Client: My target is nicotinamide-nucleotide amidase from Pseudomonadota. The site spans a strand and neighbouring helices.

Target sequence: MREEQLRQLSTAVGHKLKDRGAWVTCAESCTGGWVAKALTDIAGSSAYFDRGFVTYSNAAKHDLLGVKESTLAEHGAVSDAVVREMALGALRAANADFAVSISGVAGPDGGTTEKPVGTVWFAFAKRDGKVSATKQLFYGDRDEVRLQAAVFALQTLLDDFL

Starting minibinder, 94 residues: MSLRDAILEALEEIAEARREHPDYADAADELYREAEELLAALESGEMTEEEVADALMYAQSKYNLILADAGVLFYPTVDGGEYTLKRRRLYPNQ

Modelled complex:
């Protein structure tokens, strides 16, 4: 998994978005802005991307994206429920056609038995209100987990939504 | 689709990827063997569905670091409690 592959995915995603006249946003936690960086690495990306959200803390998820404090308390930030709320919140805040949200345990610390290091939840939301969520468990160090998460997000958007 | 059926489909997809990308056959063979072991653990009850799904995701991720150079990625997906393991082509017909 390499940064060149991420650029190629971003190029393909951008072409599809331009062809649709559509806008994408993202809500990132563990990836720290890597998805937004990948999208904006493409010249002309301002035609389909105007903002993304790095919500690294629970307070930021609540304050910026409207993730419910009760959802965070009950399920934790790395969960199906939280990423769904993150994606829907980002979709609304950016007035986008598509949103991807990412929350995970990149490591080397922070894992539990139930959510070991490498656990990353994703959600994909569309303007019509439909949302899906999925989990991955990535092998590798902190940067490898984060890079795989960014690749998975763009690959899934390209293959399943665009 | 049940996790069992998803693993059976994944075994077929890994075998197909192996045939298409012989330079990466060792990685595909290792992933195939790990998926077979996980299927057996699921069927015997040695591991729960959640444990098997997590182990499969982890094994797939390990070999995706190698198989991505061949343009082939495998991702389990879960939506609504259903499991799938999909082969994804990074660049179709490159």
């Amino acid at each position: 998994m390499r940064e060149e592959q991420l650029r190629q995915l971003s190029t393909a995603v951008g072409h599809k978005l331009k062809d649709r006249g559509a806008w994408v946003t993202c809500a990132e936690s563990c990836t720290g802005g890597w998805v937004a960086k990948a999208l904006t690495d493409i010249a002309g990306s301002s035609a389909y991307f105007d903002r993304g959200f790095v919500t690294y803390s629970n307070a930021a998820k609540h304050d910026l994206l409207g993730v419910k404090e009760s959802t965070l308390a009950e399920h934790g930030a790395v969960s199906d429920a939280v990423v769904r709320e993150m994606a829907l919140g980002a979709l609304r805040a950016a007035n986008a056609d598509f949103a991807v949200s990412i929350s995970g345990v990149a490591g080397p610390d922070g894992g539990t038995t139930e959510k070991p290091v490498g656990t990353v939840w994703f959600a994909f939301a569309k303007r019509d209100g439909k949302v899906s969520a999925t989990k991955q468990l990535f092998y590798g160090d902190r940067d490898e987990v984060r890079l795989q998460a960014a690749v998975f997000a763009l690959q899934t958007l390209l293959d399943d939504f665009l | 689709m049940s996790l069992r059926d998803a693993i059976l489909e994944a075994l077929e997809e890994i075998a197909e990827a192996r045939r298409e990308h012989p330079d990466y056959a060792d990685a595909a063979d290792e992933l195939y063997r790990e998926a077979e072991e996980l299927l057996a653990a699921l069927e015997s009850g040695e591991m729960t569905e959640e444990e098997v799904a997590d182990a499969l995701m982890y094994a797939q991720s390990k070999y995706n670091l190698i198989l991505a150079d061949a343009g082939v990625l495998f991702y389990p997906t879960v939506d609504g409690g259903e499991y799938t393991l999909k082969r994804r082509r990074l660049y179709p017909n490159q």

Consultant: Every structure and outcome here is computed rather than measured. Each mutant is made from, and compared with, the best design so far, called the template.

Client: Should A68R, L73I and R88L together be considered a downgrade?

Consultant: No, a predicted lateral move, so the template stays. Binder L88 keeps touching target Q155 but gives up the salt bridges to D159 and D160. Binder R68 rests against target Q5 without the earlier backbone hydrogen bond, and I73 loses only glancing contacts. Those bridges seem dispensable in this combination.

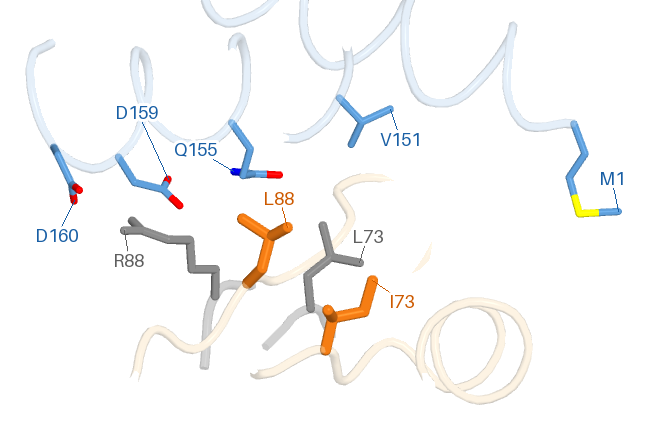
R88L and L73I, with old side chains gray, new ones orange, and target residues, including Q155, D159 and D160, blue. Each close-up shows one of several predicted models, with close polar atoms joined by dashes; the text follows the consensus of the predictions, so the two can differ.

Client: Does L90F with Y91Q gain or lose affinity?

Consultant: Neither; predicted affinity is conserved, and the template stands. In this binder loop, F90 adds target Q8 to its Q5 contact, while Q91 largely lets go of Q8. The changes may offset each other.

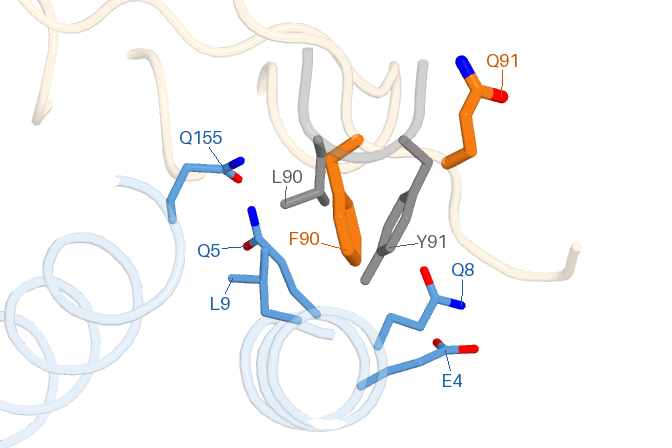
L90F and Y91Q near target Q5, Q8 and L9.

Client: Do V78S and L85F leave the target bound more firmly?

Consultant: Yes, more firmly in the prediction, and this becomes the template. In the binder's first strand, S78 keeps valine's backbone hydrogen bond to target T134, while F85, in the second, makes no lasting target contact. Binder T77 newly meets target F152, so the benefit may be indirect, and neither substitution can be credited alone.

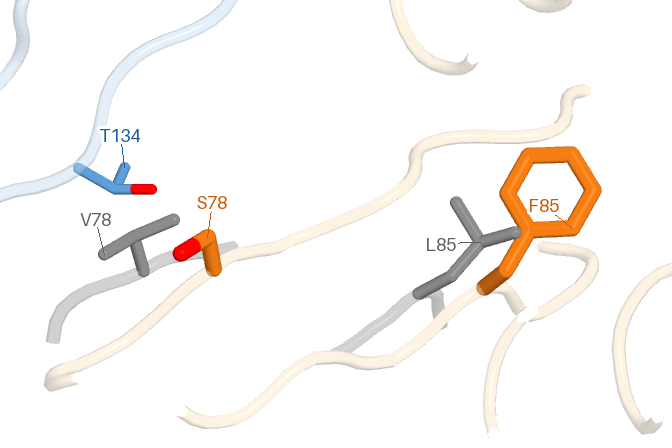
V78S and L85F with target T134.

Client: Is the mutant with Q60L, D69G and P76L a downgrade?

Consultant: No, a large predicted upgrade, and all three join the template. Binder L60 and G69, in the third helix, have no stable target contact, and L76 retains proline's backbone hydrogen bond to target Q136. The contacts don't explain the gain. Leucine generally suits strands better than proline, which may contribute.

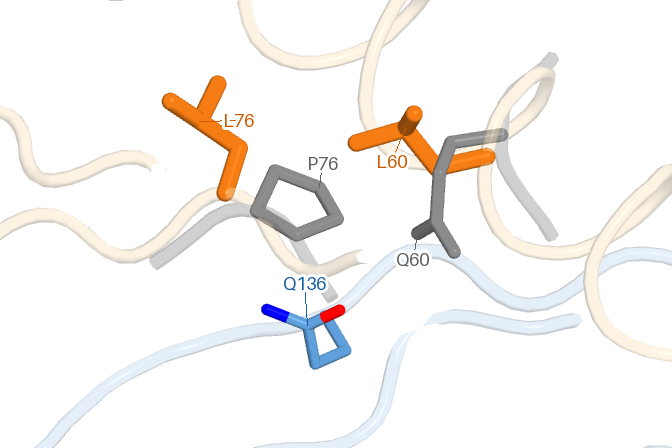
P76L and Q60L with target Q136.

Client: Does S61A with L76Y gain or lose affinity?

Consultant: It loses a great deal of predicted affinity. Binder S61, in the third helix, hydrogen-bonds to target Q148 and the Y139 backbone; alanine lacks the hydroxyl and loses both bonds. Binder Y58 also loses its backbone bond to target L137. Since Y76 still bonds to target Q136, I suspect the missing hydroxyl.

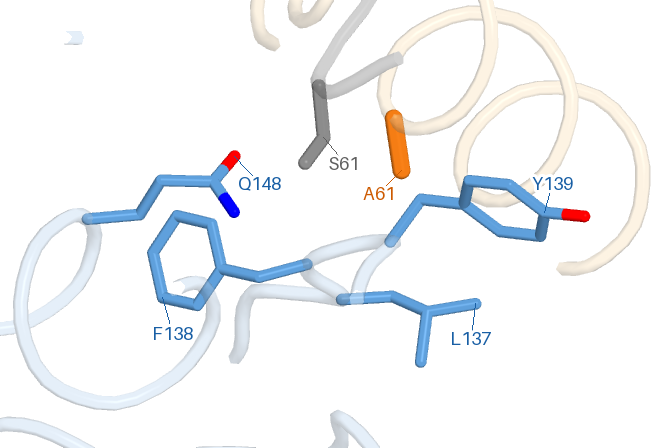
S61A beside target F138, Y139 and Q148.

Client: Is the target held more firmly with G69E and S78H?

Consultant: No, just as firmly in the model, so neither is kept. Binder E69 gains a salt bridge to target R2, while H78 loses the backbone bond to target T134. These may cancel, or both may matter little.

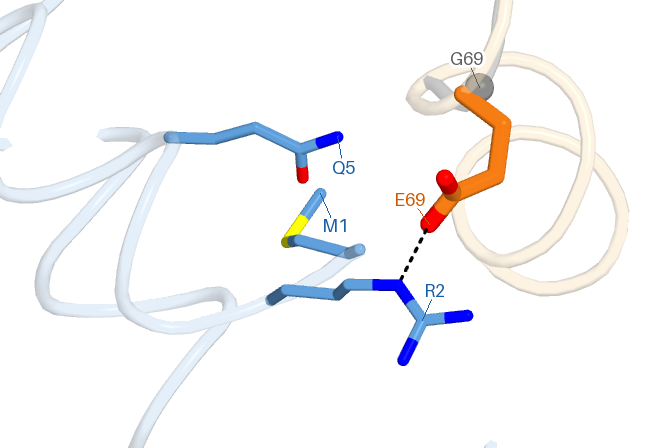
G69E near target M1, R2 and Q5.

Client: Would E50Q, A68Q and L76Q count as a downgrade?

Consultant: Yes, a large predicted downgrade. The binder shifts, with its position 76 backbone bond moving from target Q136 to T134, and binder T77 leaving target F152. Binder Q50 only brushes target K135, and Q68 still touches target M1. A displaced strand plausibly explains the loss.

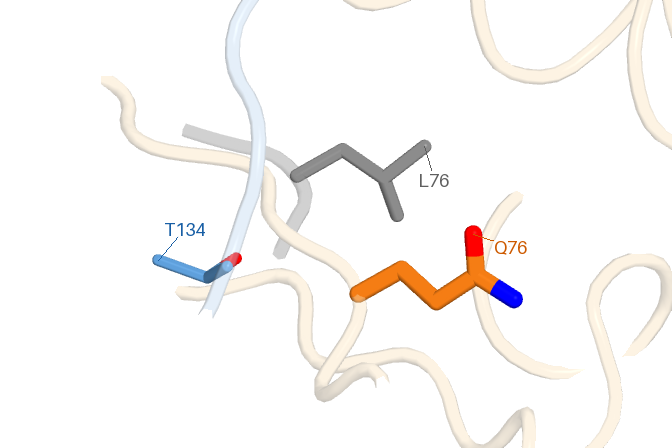
L76Q near target T134, with the old binder laid onto the new pose.

Client: Do N64Y and S78N raise or lower affinity?

Consultant: They lower predicted affinity. Where asparagine only grazes target M1, binder Y64 hydrogen-bonds to target Q5 and leans on Q148. However, binder L65 loses target Q148, perhaps crowded out by the ring, and N78 loses the bond to target T134.

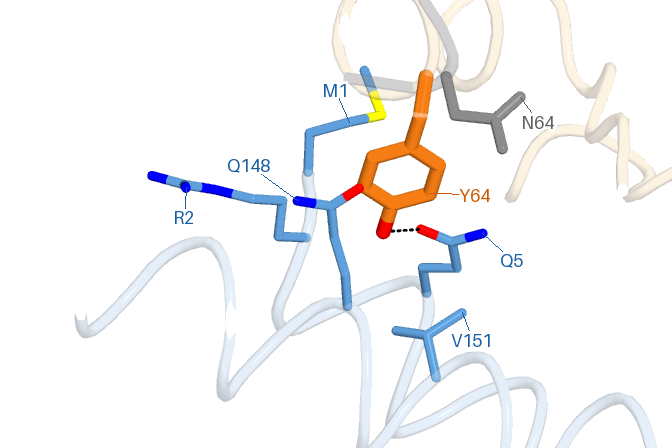
N64Y near target M1, Q5 and Q148.

Client: Do D54I, K62A and Y75F give a firmer hold?

Consultant: No, a far weaker predicted hold. Binder I54 trades the salt bridge with target K135 for contact with L137, although binder E50 picks up that bridge. Binder A62 and F75 still touch target Y139 and F152, respectively. The binder also loses Y58's backbone bond to target L137 and R88's bridge to target D160, so the damage may be distributed.

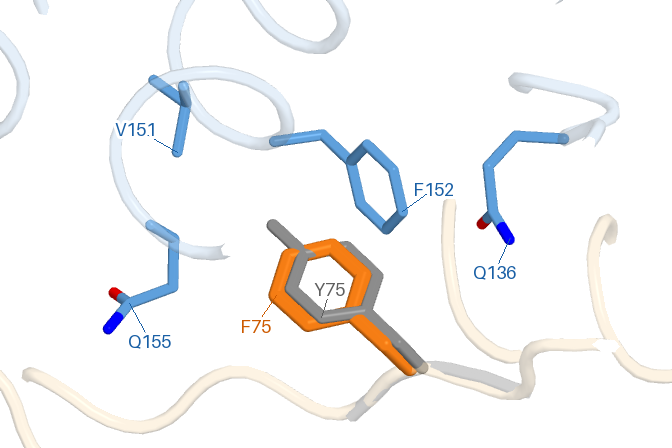
Y75F near target Q136, F152 and Q155.

Client: Should I consider K62E, L73P and R88E a downgrade?

Consultant: Yes, a predicted downgrade. Binder E88 loses both salt bridges and puts negative charge beside target D159. Since leucine there is tolerated, repulsion seems likelier to hurt than the missing bridges. Binder P73 may also disturb its strand, while E62 keeps touching target Y139.

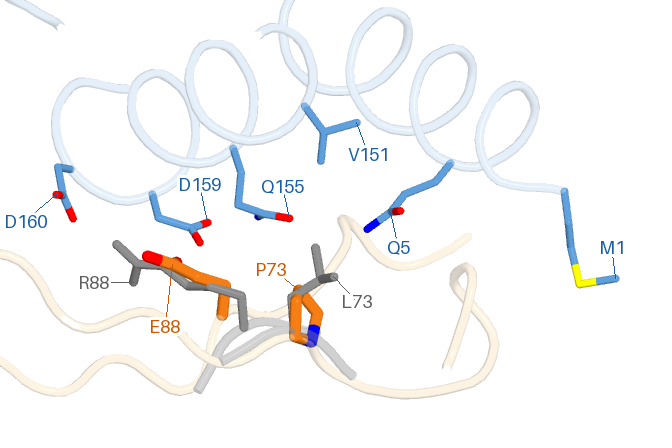
R88E and L73P near target Q5, Q155, D159 and D160.

Client: Does the mutant with A68L, T77N and L90T gain or lose affinity?

Consultant: It loses predicted affinity. Binder L68 moves from target M1 to R2 and Q5, and N77 adds a hydrogen bond to target Q136. Binder T90 exchanges packing against target Q5 and L9 for hydrogen bonds to Q5 and Q155. Polar bonds compete with water and may not repay the lost packing.

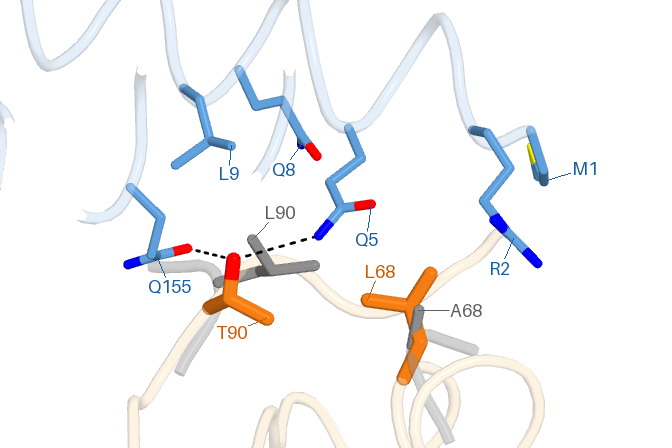
L90T and A68L near target R2, Q5, L9 and Q155.

Client: Do M47K, G69D and L76P leave the target more firmly bound?

Consultant: No, far less firmly in the prediction. Binder K47 lies in a loop off the interface, D69 gains a salt bridge to target R2, and P76 keeps the bond to target Q136, so the contacts offer no explanation. Two adopted substitutions are reversed here, and because glutamate at 69 is tolerated, proline is my main suspect.

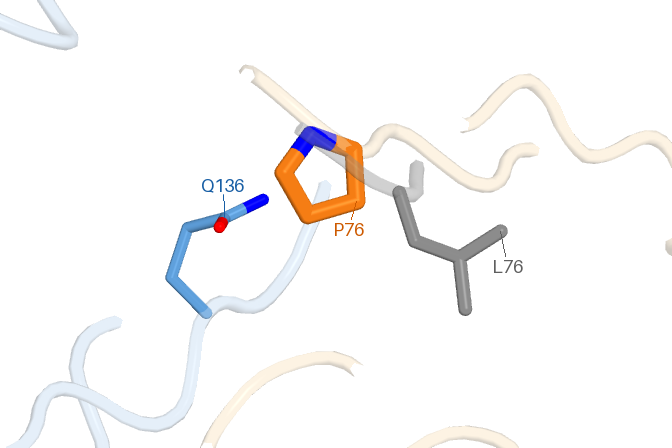
L76P beside target Q136.

Client: Is S61F with L65W a downgrade?

Consultant: Yes, a large one by prediction. Binder F61 touches target F138 and Q148 but loses serine's hydrogen bonds. Binder W65 loses contact with target Y139 and the backbone bond to M1. As with alanine at 61, the missing hydroxyl may matter, here compounded by bulk.

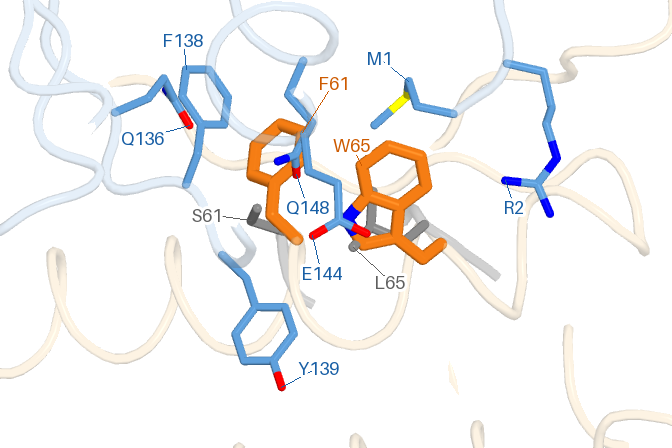
L65W and S61F near target M1, F138, Y139, E144 and Q148.

Client: Does M57L with L73S gain or lose affinity?

Consultant: It loses modelled affinity. Binder L57 adds target K135 and L137 to methionine's Q136 contact, while S73 loses leucine's faint contacts. Binder Y58 loses its backbone bond to target L137, and L90 leaves target L9, suggesting a poorer overall fit.

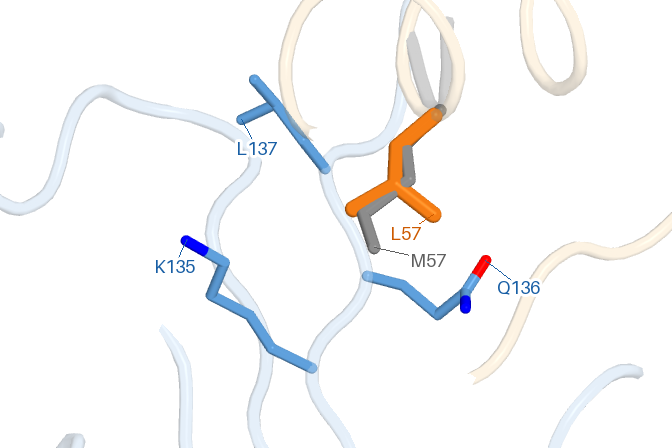
M57L beside target K135, Q136 and L137.

Client: Is binding firmer with L65R, G69D and Y75W?

Consultant: No, it is predicted to be less firm. Binder R65 and D69 form salt bridges to target E144 and R2, respectively, and W75 stays against target F152. But R65 gives up leucine's packing with target Q148 and its backbone bond to M1, which may outweigh the new charge pairs.

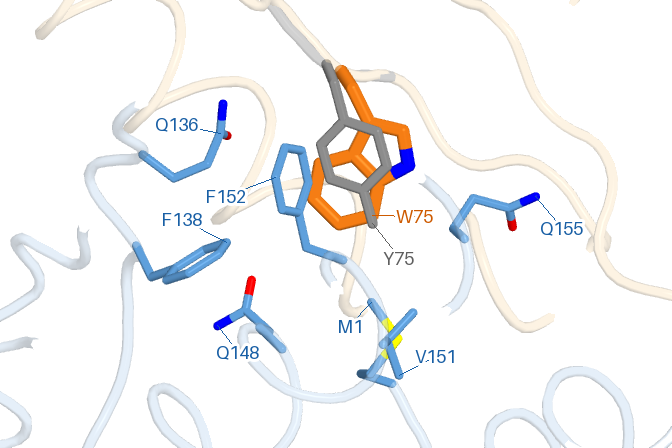
Y75W near target Q136, V151 and F152.

Client: Would D54Y with L65Y be a downgrade?

Consultant: Yes, a computed downgrade. Binder Y54 replaces the salt bridge to target K135 with a hydrogen bond and broader packing. Binder Y65 leaves target Y139 and Q148 for E144 and loses the backbone bond to M1. Either substitution could be responsible.

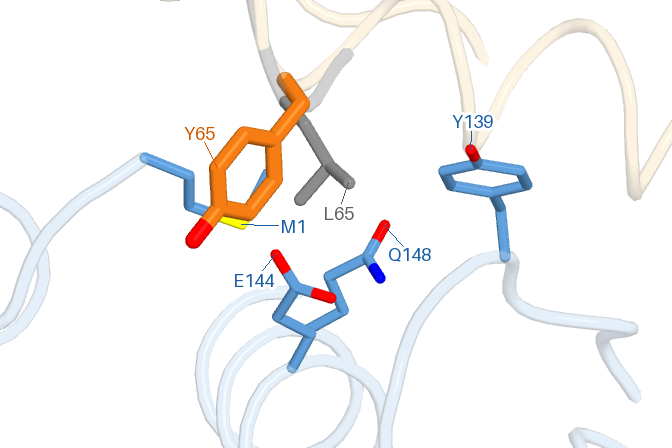
L65Y near target M1, Y139, E144 and Q148.

Client: Which design is best overall?

Consultant: The template carrying Q60L, D69G, P76L, V78S and L85F, which is predicted to bind far better than the start, with a confidently modelled interface.

Its sequence: MSLRDAILEALEEIAEARREHPDYADAADELYREAEELLAALESGEMTEEEVADALMYALSKYNLILAGAGVLFYLTSDGGEYTFKRRRLYPNQ

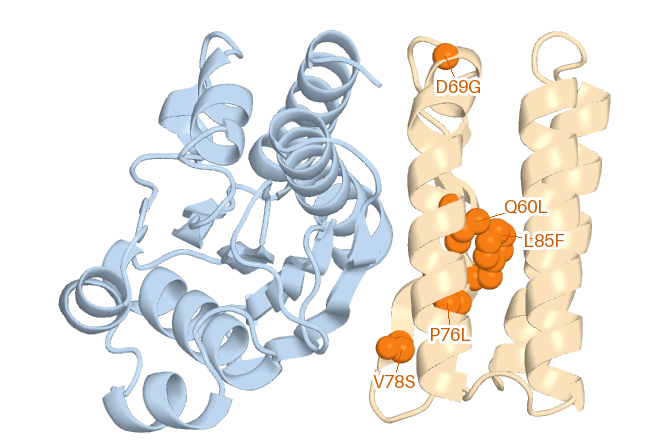
The final complex, with the target pale blue, the binder pale orange, and side chains that differ from the start as orange spheres.

Client: What does this target want from a binder?

Consultant: The predictions favor a helix and a strand set against target T134 to Y139, though preferences at single positions are inferred from combined substitutions. On the binder's helix, they favor acidic D54 facing target K135, aromatic Y58 over target L137 to Y139, a small hydroxyl at 61 bonding to target Y139 and Q148, and leucine at 65 against that same pair.

On the binder's strand, they favor L76 and S78, whose backbones bond to target Q136 and T134, with Y75 and T77 against target F152. Further along, hydrophobic L90 suits target L9, and basic K86 and R88 complement the target's D159 and D160 patch, although R88 appears replaceable.

In the binder, they argue against proline in the first strand, an acid at 88, losing the hydroxyl at 61, and bulky or charged residues at 65. Added salt bridges to target R2 bring no evident predicted gain.